The binder covers a patch of strands, loops and helix edges on a RimI-like acetylase (ribosomal protein S18 acetylase) from an unclassified Janthinobacterium. This surface mixes hydrophobic side chains with polar and acidic ones.

Target: MFLPDNLDSLHTYAAKLGSHALRCEAWVAQKLVGLIAIYCNDHGTRTAFISNVSVLPDWYNRGIATQLLARAIEEARLAGMHEIRLEVDQDNASAIGLYCKAGFGKVSGTAQSIFMQRCIRI

Starting binder, a nanobody: EVQLQASGGGLVQAGGSLRLSCAASGRTFSINAMAWFRQAPGKEREFVTAIIVALGYPSYTDSVKGRFTISRDNAKNTVYLEMNSLKPEDTAVYYCATRRNPLNPNLDRESKYHYWGQGTQVTVSS

A model of the two together, with the target as the first chain:
């Protein structure tokens, strides 16, 4: 996979929005081409939750989701989380493969979806 | 769980315009895309348009390109469908639907949509 060398700046910022999500964004020039939303506000469980992973179709398979996941994991670590969870459809092999490569494993599921989780260690 | 409320259907003359709305409630943070499908009497339900809500990226079936526009208001968790230059062939029940399938470019696959609204009737008279 070719990574665009001209991602002039991967802007990530942690902001509480109305939904309490932190946004990790990927920009090429002035165009938002990818986003991960991650919730890091459950300090009782210290479990972060990835709720949205989106990449523009023209930018698919260029390593953007991989870079955004790495950034989201680091943001969760900085927020004091000990693990990250997400939900993904059982038949979404490409997303499951991406998450497995990022260290997530299946922890539970239904016929239609699974939960995947990874630990965050220093 | 996501709940969807579709509205804005009605009766209109050919060449006219309508605006549909689909408001989402519940666990809306999990929504990746919102779409409109339609089913005409005696026909299979078909894809009309969808939008990747976080990125504002639209997709359209060929028969509506240039006539229909999907948009979103993420603060209200609502998508809109502006339908212009309506034809009798656009007569159908229009359903909004949502999915949580990240990193899946096939926005037109009905089986990937997990939550569905009740539908709203659009009737275009000749």
């Amino acid at each position: 996979m070719f990574l665009p060398d001209n991602l002039d700046s991967l802007h990530t910022y942690a902001a509480k929005l109305g939904s309490h999500a932190l946004r990790c964004e990927a920009w090429v020039a002035q165009k938002l081409v990818g986003l991960i939303a991650i919730y890091c506000n459950d300090h009782g469980t210290r479990t972060a939750f990835i709720s949205n992973v989106s990449v523009l179709p023209d930018w698919y398979n260029r390593g953007i989701a991989t870079q955004l996941l790495a950034r989201a994991i680091e943001e969760a670590r900085l927020a004091g989380m000990h693990e990250i969870r997400l939900e993904v459809d059982q038949d979404n092999a490409s997303a499951i493969g991406l998450y497995c490569k990022a260290g997530f494993g299946k922890v539970s599921g239904t016929a239609q979806s699974i939960f995947m989780q990874r630990c965050i260690r220093i | 769980e996501v709940q969807l409320q579709a509205s804005g259907g009605g009766l209109v003359q050919a060449g006219g315009s309508l605006r549909l709305s689909c408001a989402a409630s519940g666990r809306t943070f999990s929504i990746n895309a919102m779409a409109w499908f339609r089913q005409a009497p005696g026909k299979e339900r078909e894809f009309v348009t969808a939008i990747i809500v976080a990125l504002g990226y639209p997709s359209y079936t060929d028969s509506v390109k240039g006539r229909f526009t999907i948009s979103r208001d993420n603060a209200k968790n609502t998508v809109y469908l502006e339908m212009n230059s309506l034809k009798p062939e656009d007569t159908a029940v229009y359903y909004c639907a949502t999915r949580r399938n990240p990193l899946n470019p096939n926005l037109d696959r009905e089986s990937k949509y997990h939550y569905w609204g009740q539908g709203t009737q659009v009737t275009v008279s000749s």

Numbering runs sequentially along each chain, without an antibody scheme. Every structure and effect here comes from computer prediction rather than measurement.

The binder starts with CDR1 along the target strand around S51 and S54, CDR2 against target L32, L56 and P57, and CDR3 stretching from target Y60 to the acidic E87, D89 and D91. Each step edits the parent sequence, the best design so far, and is judged against it.

Carrying I31Q/L103W, the binder is predicted to attach less firmly. In the parent, I31 of CDR1 makes a backbone hydrogen bond to target N52, and L103 of CDR3 nestles among target V53, Y60 and A95. The variant cannot be placed reliably. Tryptophan may be too bulky there, but neither edit is tested alone.

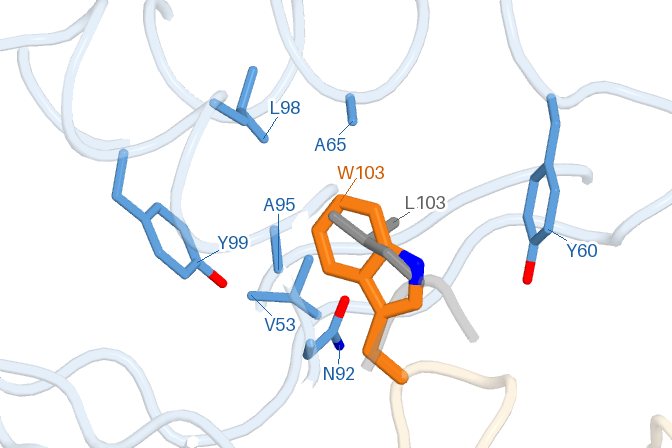
L103W beside target V53, Y60 and A95, with the old side chain gray, the new one orange and target residues blue. Dashes in these pictures mark polar contacts in a single prediction; the description keeps to bonds found in a majority of the models.

Once F29L/Y57L is introduced, the binder is expected to bind more loosely. In CDR1, L29 keeps target Y39 and hydrogen-bonds to S51 through backbone, but loses F49. In CDR2, L57 keeps target L56 and loses P57. Both leucines cover less than the rings they replace, a plausible reason for the decline.

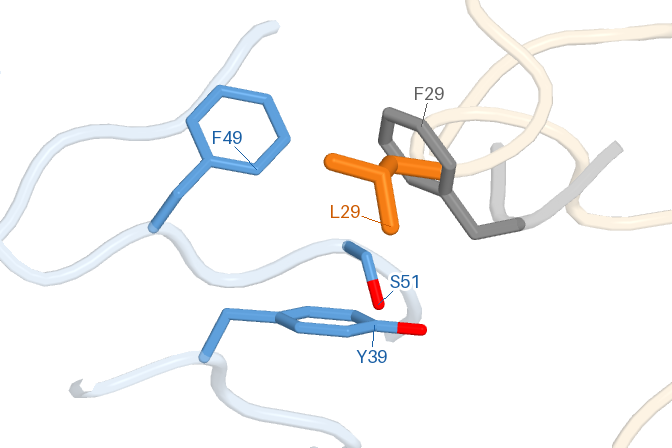
F29L with target Y39, F49 and S51.

It seems from the prediction that F29Y/N32E binds more strongly than the parent sequence. Binder Y29 still rests on target F49 and S51 but leaves Y39, while E32 gives up asparagine's hydrogen bond to target S54. Binder K112 gains a hydrogen bond to the backbone of target D91. These contacts do not clearly explain the gain, and both edits are carried forward.

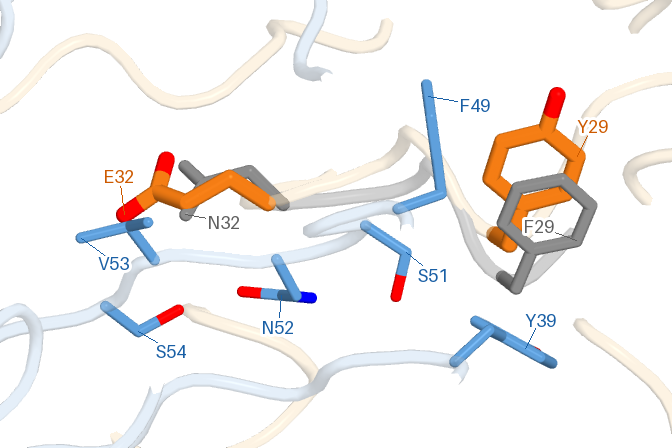
F29Y/N32E with target Y39, F49, S51 and S54.

Under A54I, the modelled interaction is strongly disfavoured. This CDR2 alanine only grazes target L35, N52 and S54. Isoleucine presses on L35 and N52, but binder I31 loses its hydrogen bond to N52 and binder L103 loses target Y60. The branched side chain probably props the binder out of position, costing more than its packing adds.

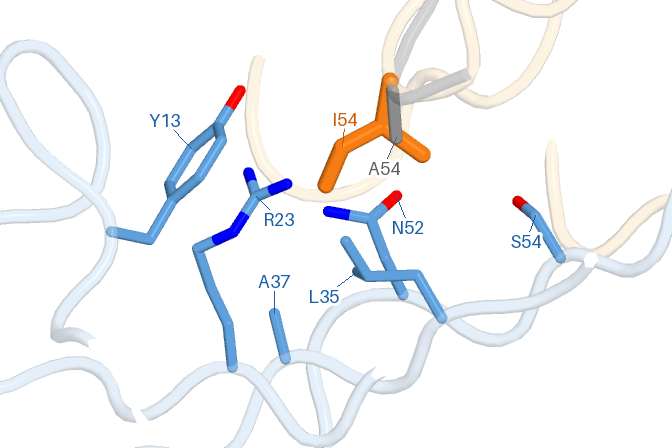
A54I with target L35, N52 and S54.

With R27N/N104F, the binder should attach less firmly, according to the model. In CDR1, position 27 loses its salt bridge to target E87. In CDR3, F104 lies against target Y60, S94 and A95, where asparagine only brushed Y60, but neighbouring L103 loses Y60. Either the lost charge or the intruding ring could be responsible.

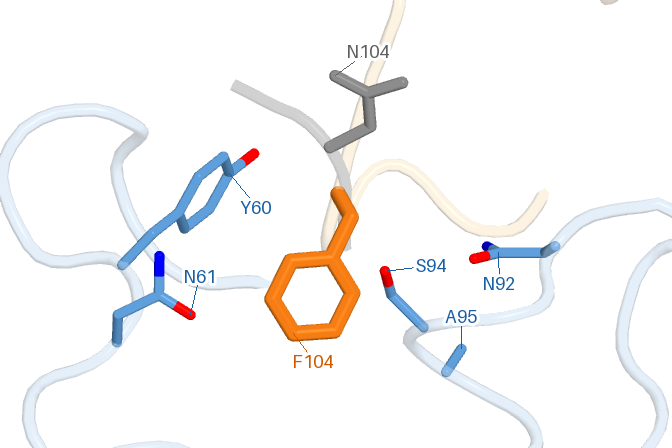
N104F with target Y60, S94 and A95.

Once Y57L is made on its own, the binder is predicted to bind far more loosely. The tyrosine lay across target L56 and P57, and without it no dependable pose emerges. This isolates one edit of the earlier F29L/Y57L pair, on a newer parent, and suggests that a broad ring suits this ledge.

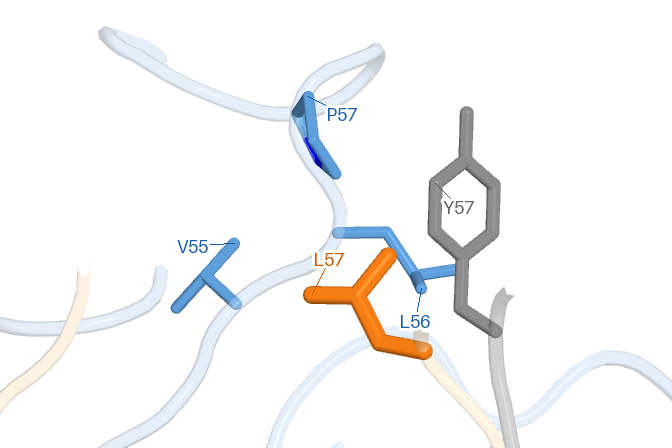
Y57L with target V55, L56 and P57.

N101G appears, in the model, to bind more strongly than the parent sequence. This CDR3 asparagine had hydrogen bonds to target N92 and Y99, whereas glycine only skims V53 and N92. Binder P102 gains target A95 as L103 loses it, and binder H114 reaches target Q112. Glycine's small size and flexibility may let the loop settle better. The edit is kept.

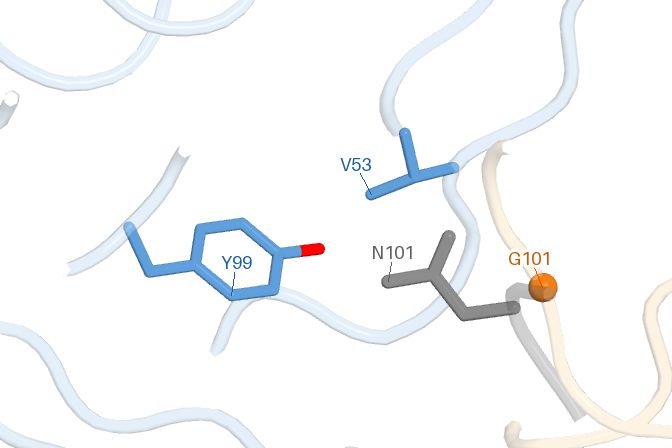
N101G with target V53 and Y99.

Under L55K, binding is expected to be heavily disfavoured. The CDR2 leucine fills a largely hydrophobic hollow formed by target L32, G34, S54, V55 and L56, and the lysine variant finds no convincing pose. Burying a charge with no acidic partner is the likely cost.

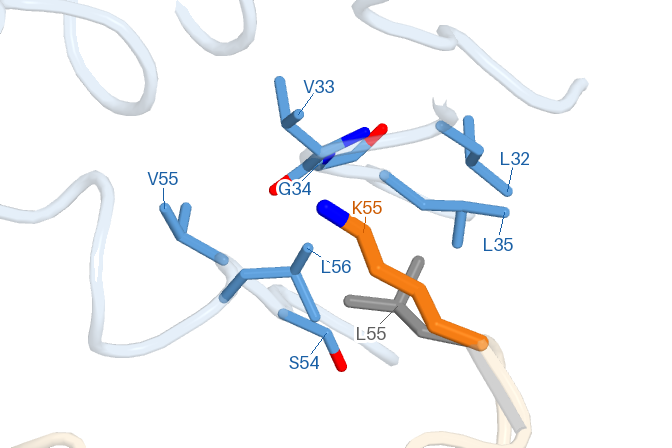
L55K, laid onto the parent's pose, with target L32, G34, V55 and L56.

Carrying Y29Q/L55R, the binder is predicted to attach much less firmly. The pair removes the ring from target F49 and S51 and puts a charge into the same hollow, leaving the binder's placement uncertain. The lysine result makes arginine the likelier culprit, although glutamine may contribute.

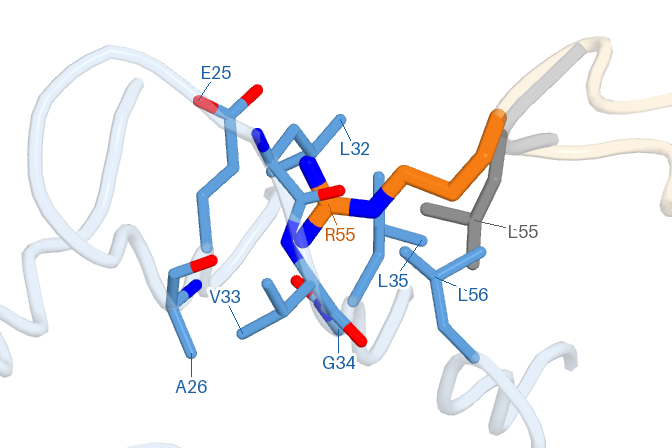
L55R, laid onto the parent's pose, with target L32, G34 and L56.

With Y29E in place, the binder is computed to bind about as before. Glutamate keeps target S51 and loses F49, while binder H114 gains contact with target D89. The ring at position 29 therefore looks dispensable in this parent. With no clear gain, tyrosine stays.

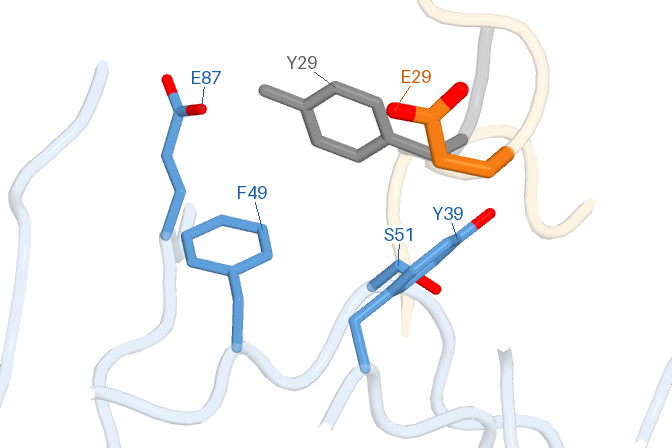
Y29E with target F49 and S51.

L55M/N104T seems, by prediction, to bind far less strongly than the parent sequence. Methionine keeps most of leucine's contacts, trading target V55 for V33. Threonine loses the hydrogen bonds that binder N104 now makes to target Y60 and N92, and binder R100 loses packing on target V88 and D89. A loosened CDR3 is a plausible cause, but methionine cannot be cleared.

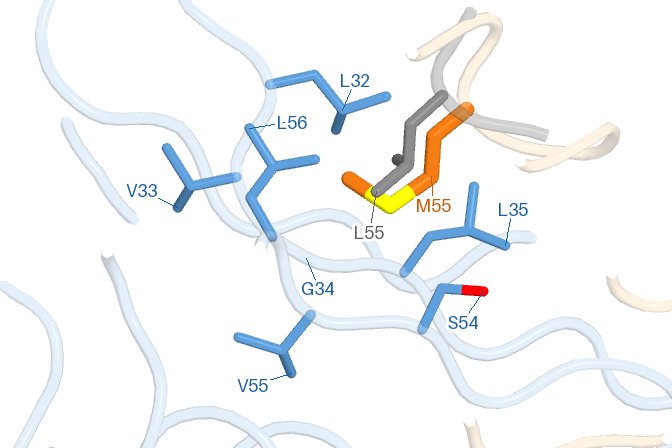
L55M with target L32, V33, V55 and L56.

Under E32D, the predicted interaction is disfavoured. The shorter acid gains a hydrogen bond to target S54, which glutamate hardly touched. Binder L103 gains target A65, and binder R100 loses target V88. The contacts offer no clear explanation, and an added hydrogen bond is evidently no guarantee of a better design.

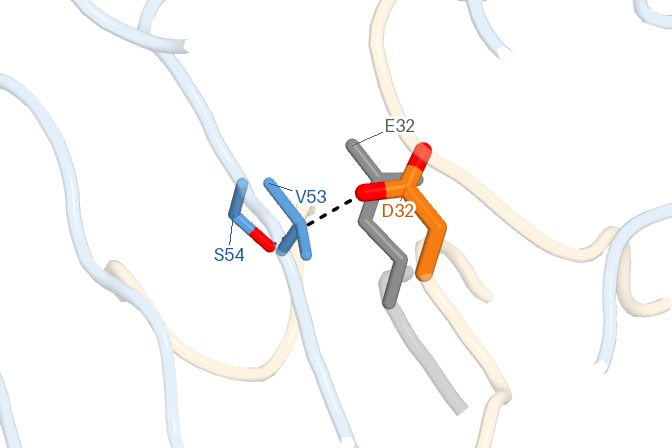
E32D with target V53 and S54.

Carrying Y57M/R99K, the binder is expected to hold far less firmly. Methionine still touches target L56 and P57, but binder I52 loses P57. In CDR3, lysine loses arginine's faint contact with target Y60, and binder H114 loses a hydrogen bond to target D91. As with leucine, the missing ring at 57 may matter, though R99K could share the blame.

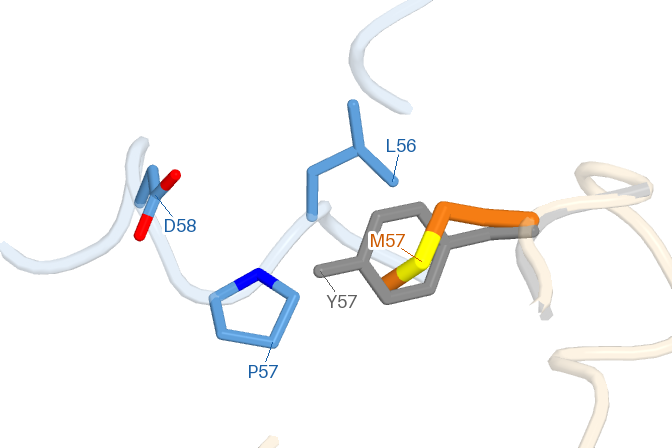
Y57M with target L56, P57 and D58.

Once P102L is introduced, modelled binding becomes looser. This CDR3 leucine keeps target V53 and the backbone hydrogen bond to N92, but exchanges A95 for N52. Binder R100 loses packing on target V88 and D89. Extra hydrophobic bulk here seems to disturb the loop without enough return.

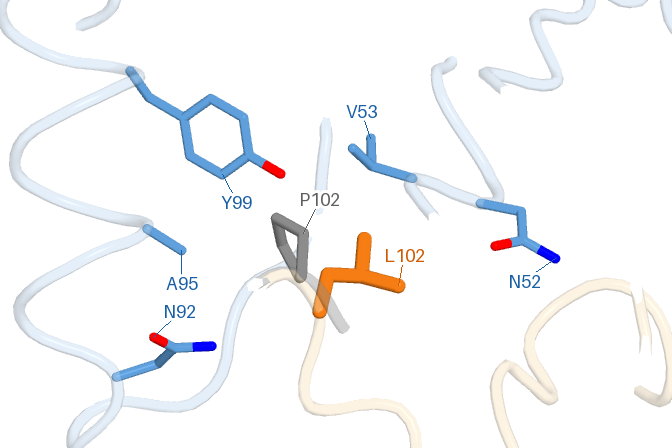
P102L with target N52, V53, N92 and A95.

L55A/P102R is predicted to bind more strongly than the parent sequence, and the pose shifts. Binder R102 forms salt bridges with target E87 and D89 and pairs backbone to backbone with V53. Binder A55 touches only target L56, while Y57 gains a hydrogen bond to target D58 and E32 one to target S54. Binder R27 loses target E87, and Y29 leaves F49 and S51. The new salt bridges plausibly drive the gain, but alanine may enable the shift, so neither edit takes sole credit. Both are carried forward.

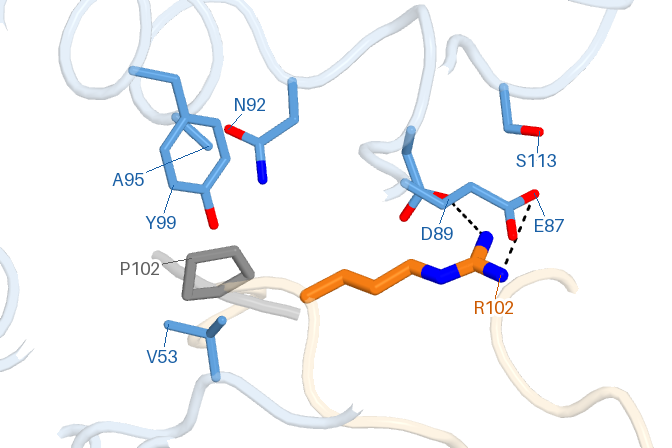
P102R with target V53, E87, D89 and N92.

Under G101E, the computed interaction is sharply disfavoured. In the shifted pose, binder G101 hydrogen-bonds through its backbone to target N52 and V53, and the glutamate variant has no reliable pose. A side chain probably obstructs this close approach, and its charge may be unwelcome near target D89.

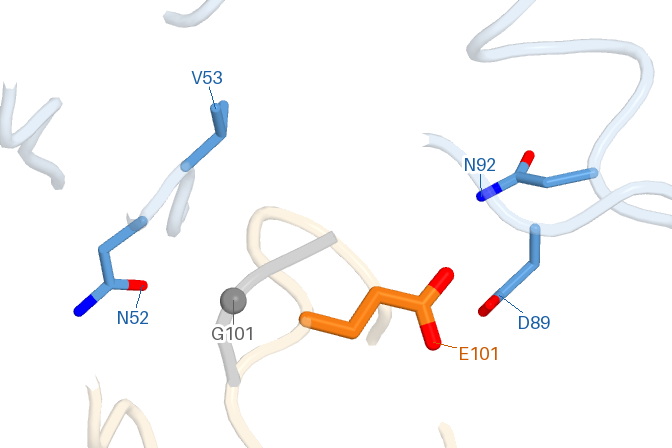
G101E, laid onto the parent's pose, with target N52, V53, D89 and N92.

The best design overall carries F29Y/N32E/L55A/N101G/P102R. It has a confidently modelled interface and is predicted to bind far better than the start.

Final sequence: EVQLQASGGGLVQAGGSLRLSCAASGRTYSIEAMAWFRQAPGKEREFVTAIIVAAGYPSYTDSVKGRFTISRDNAKNTVYLEMNSLKPEDTAVYYCATRRGRLNPNLDRESKYHYWGQGTQVTVSS

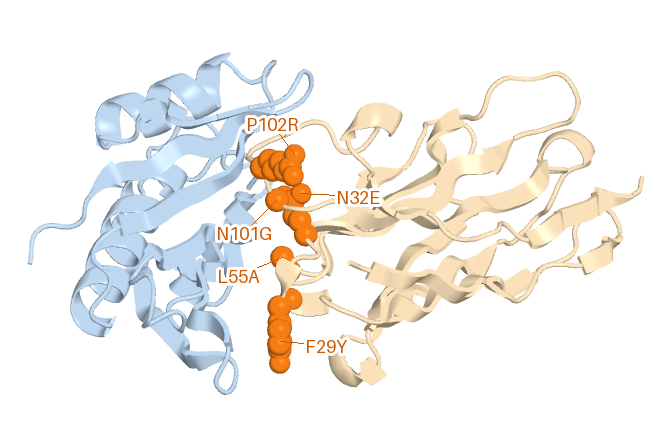
The whole final complex, with the target pale blue, the binder pale orange and side chains that differ from the start as orange spheres.

The predictions favour a binder whose CDR3 runs backbone to backbone against target V53, with glycine at binder position 101. Around it, binder R100, R102 and K112 supply positive charge to target E87, D89 and D91. Binder L103 fits among target V53, V55, A65 and A95, and N104 offers hydrogen bonds to target Y60, D89 and N92. Replacements at 103 and 104 fare worse, though only tested alongside other edits.

In CDR2, the predictions favour tyrosine at 57, over target L56, P57 and D58, and a small residue at 54. Position 55 works with leucine in the earlier pose and with alanine alongside R102. In CDR1, position 29 is comparatively tolerant, and glutamate is preferred to aspartate at 32. The edits to avoid on this evidence are isoleucine at 54, positive charge at 55, aliphatic replacements at 57, glutamate at 101 and leucine at 102.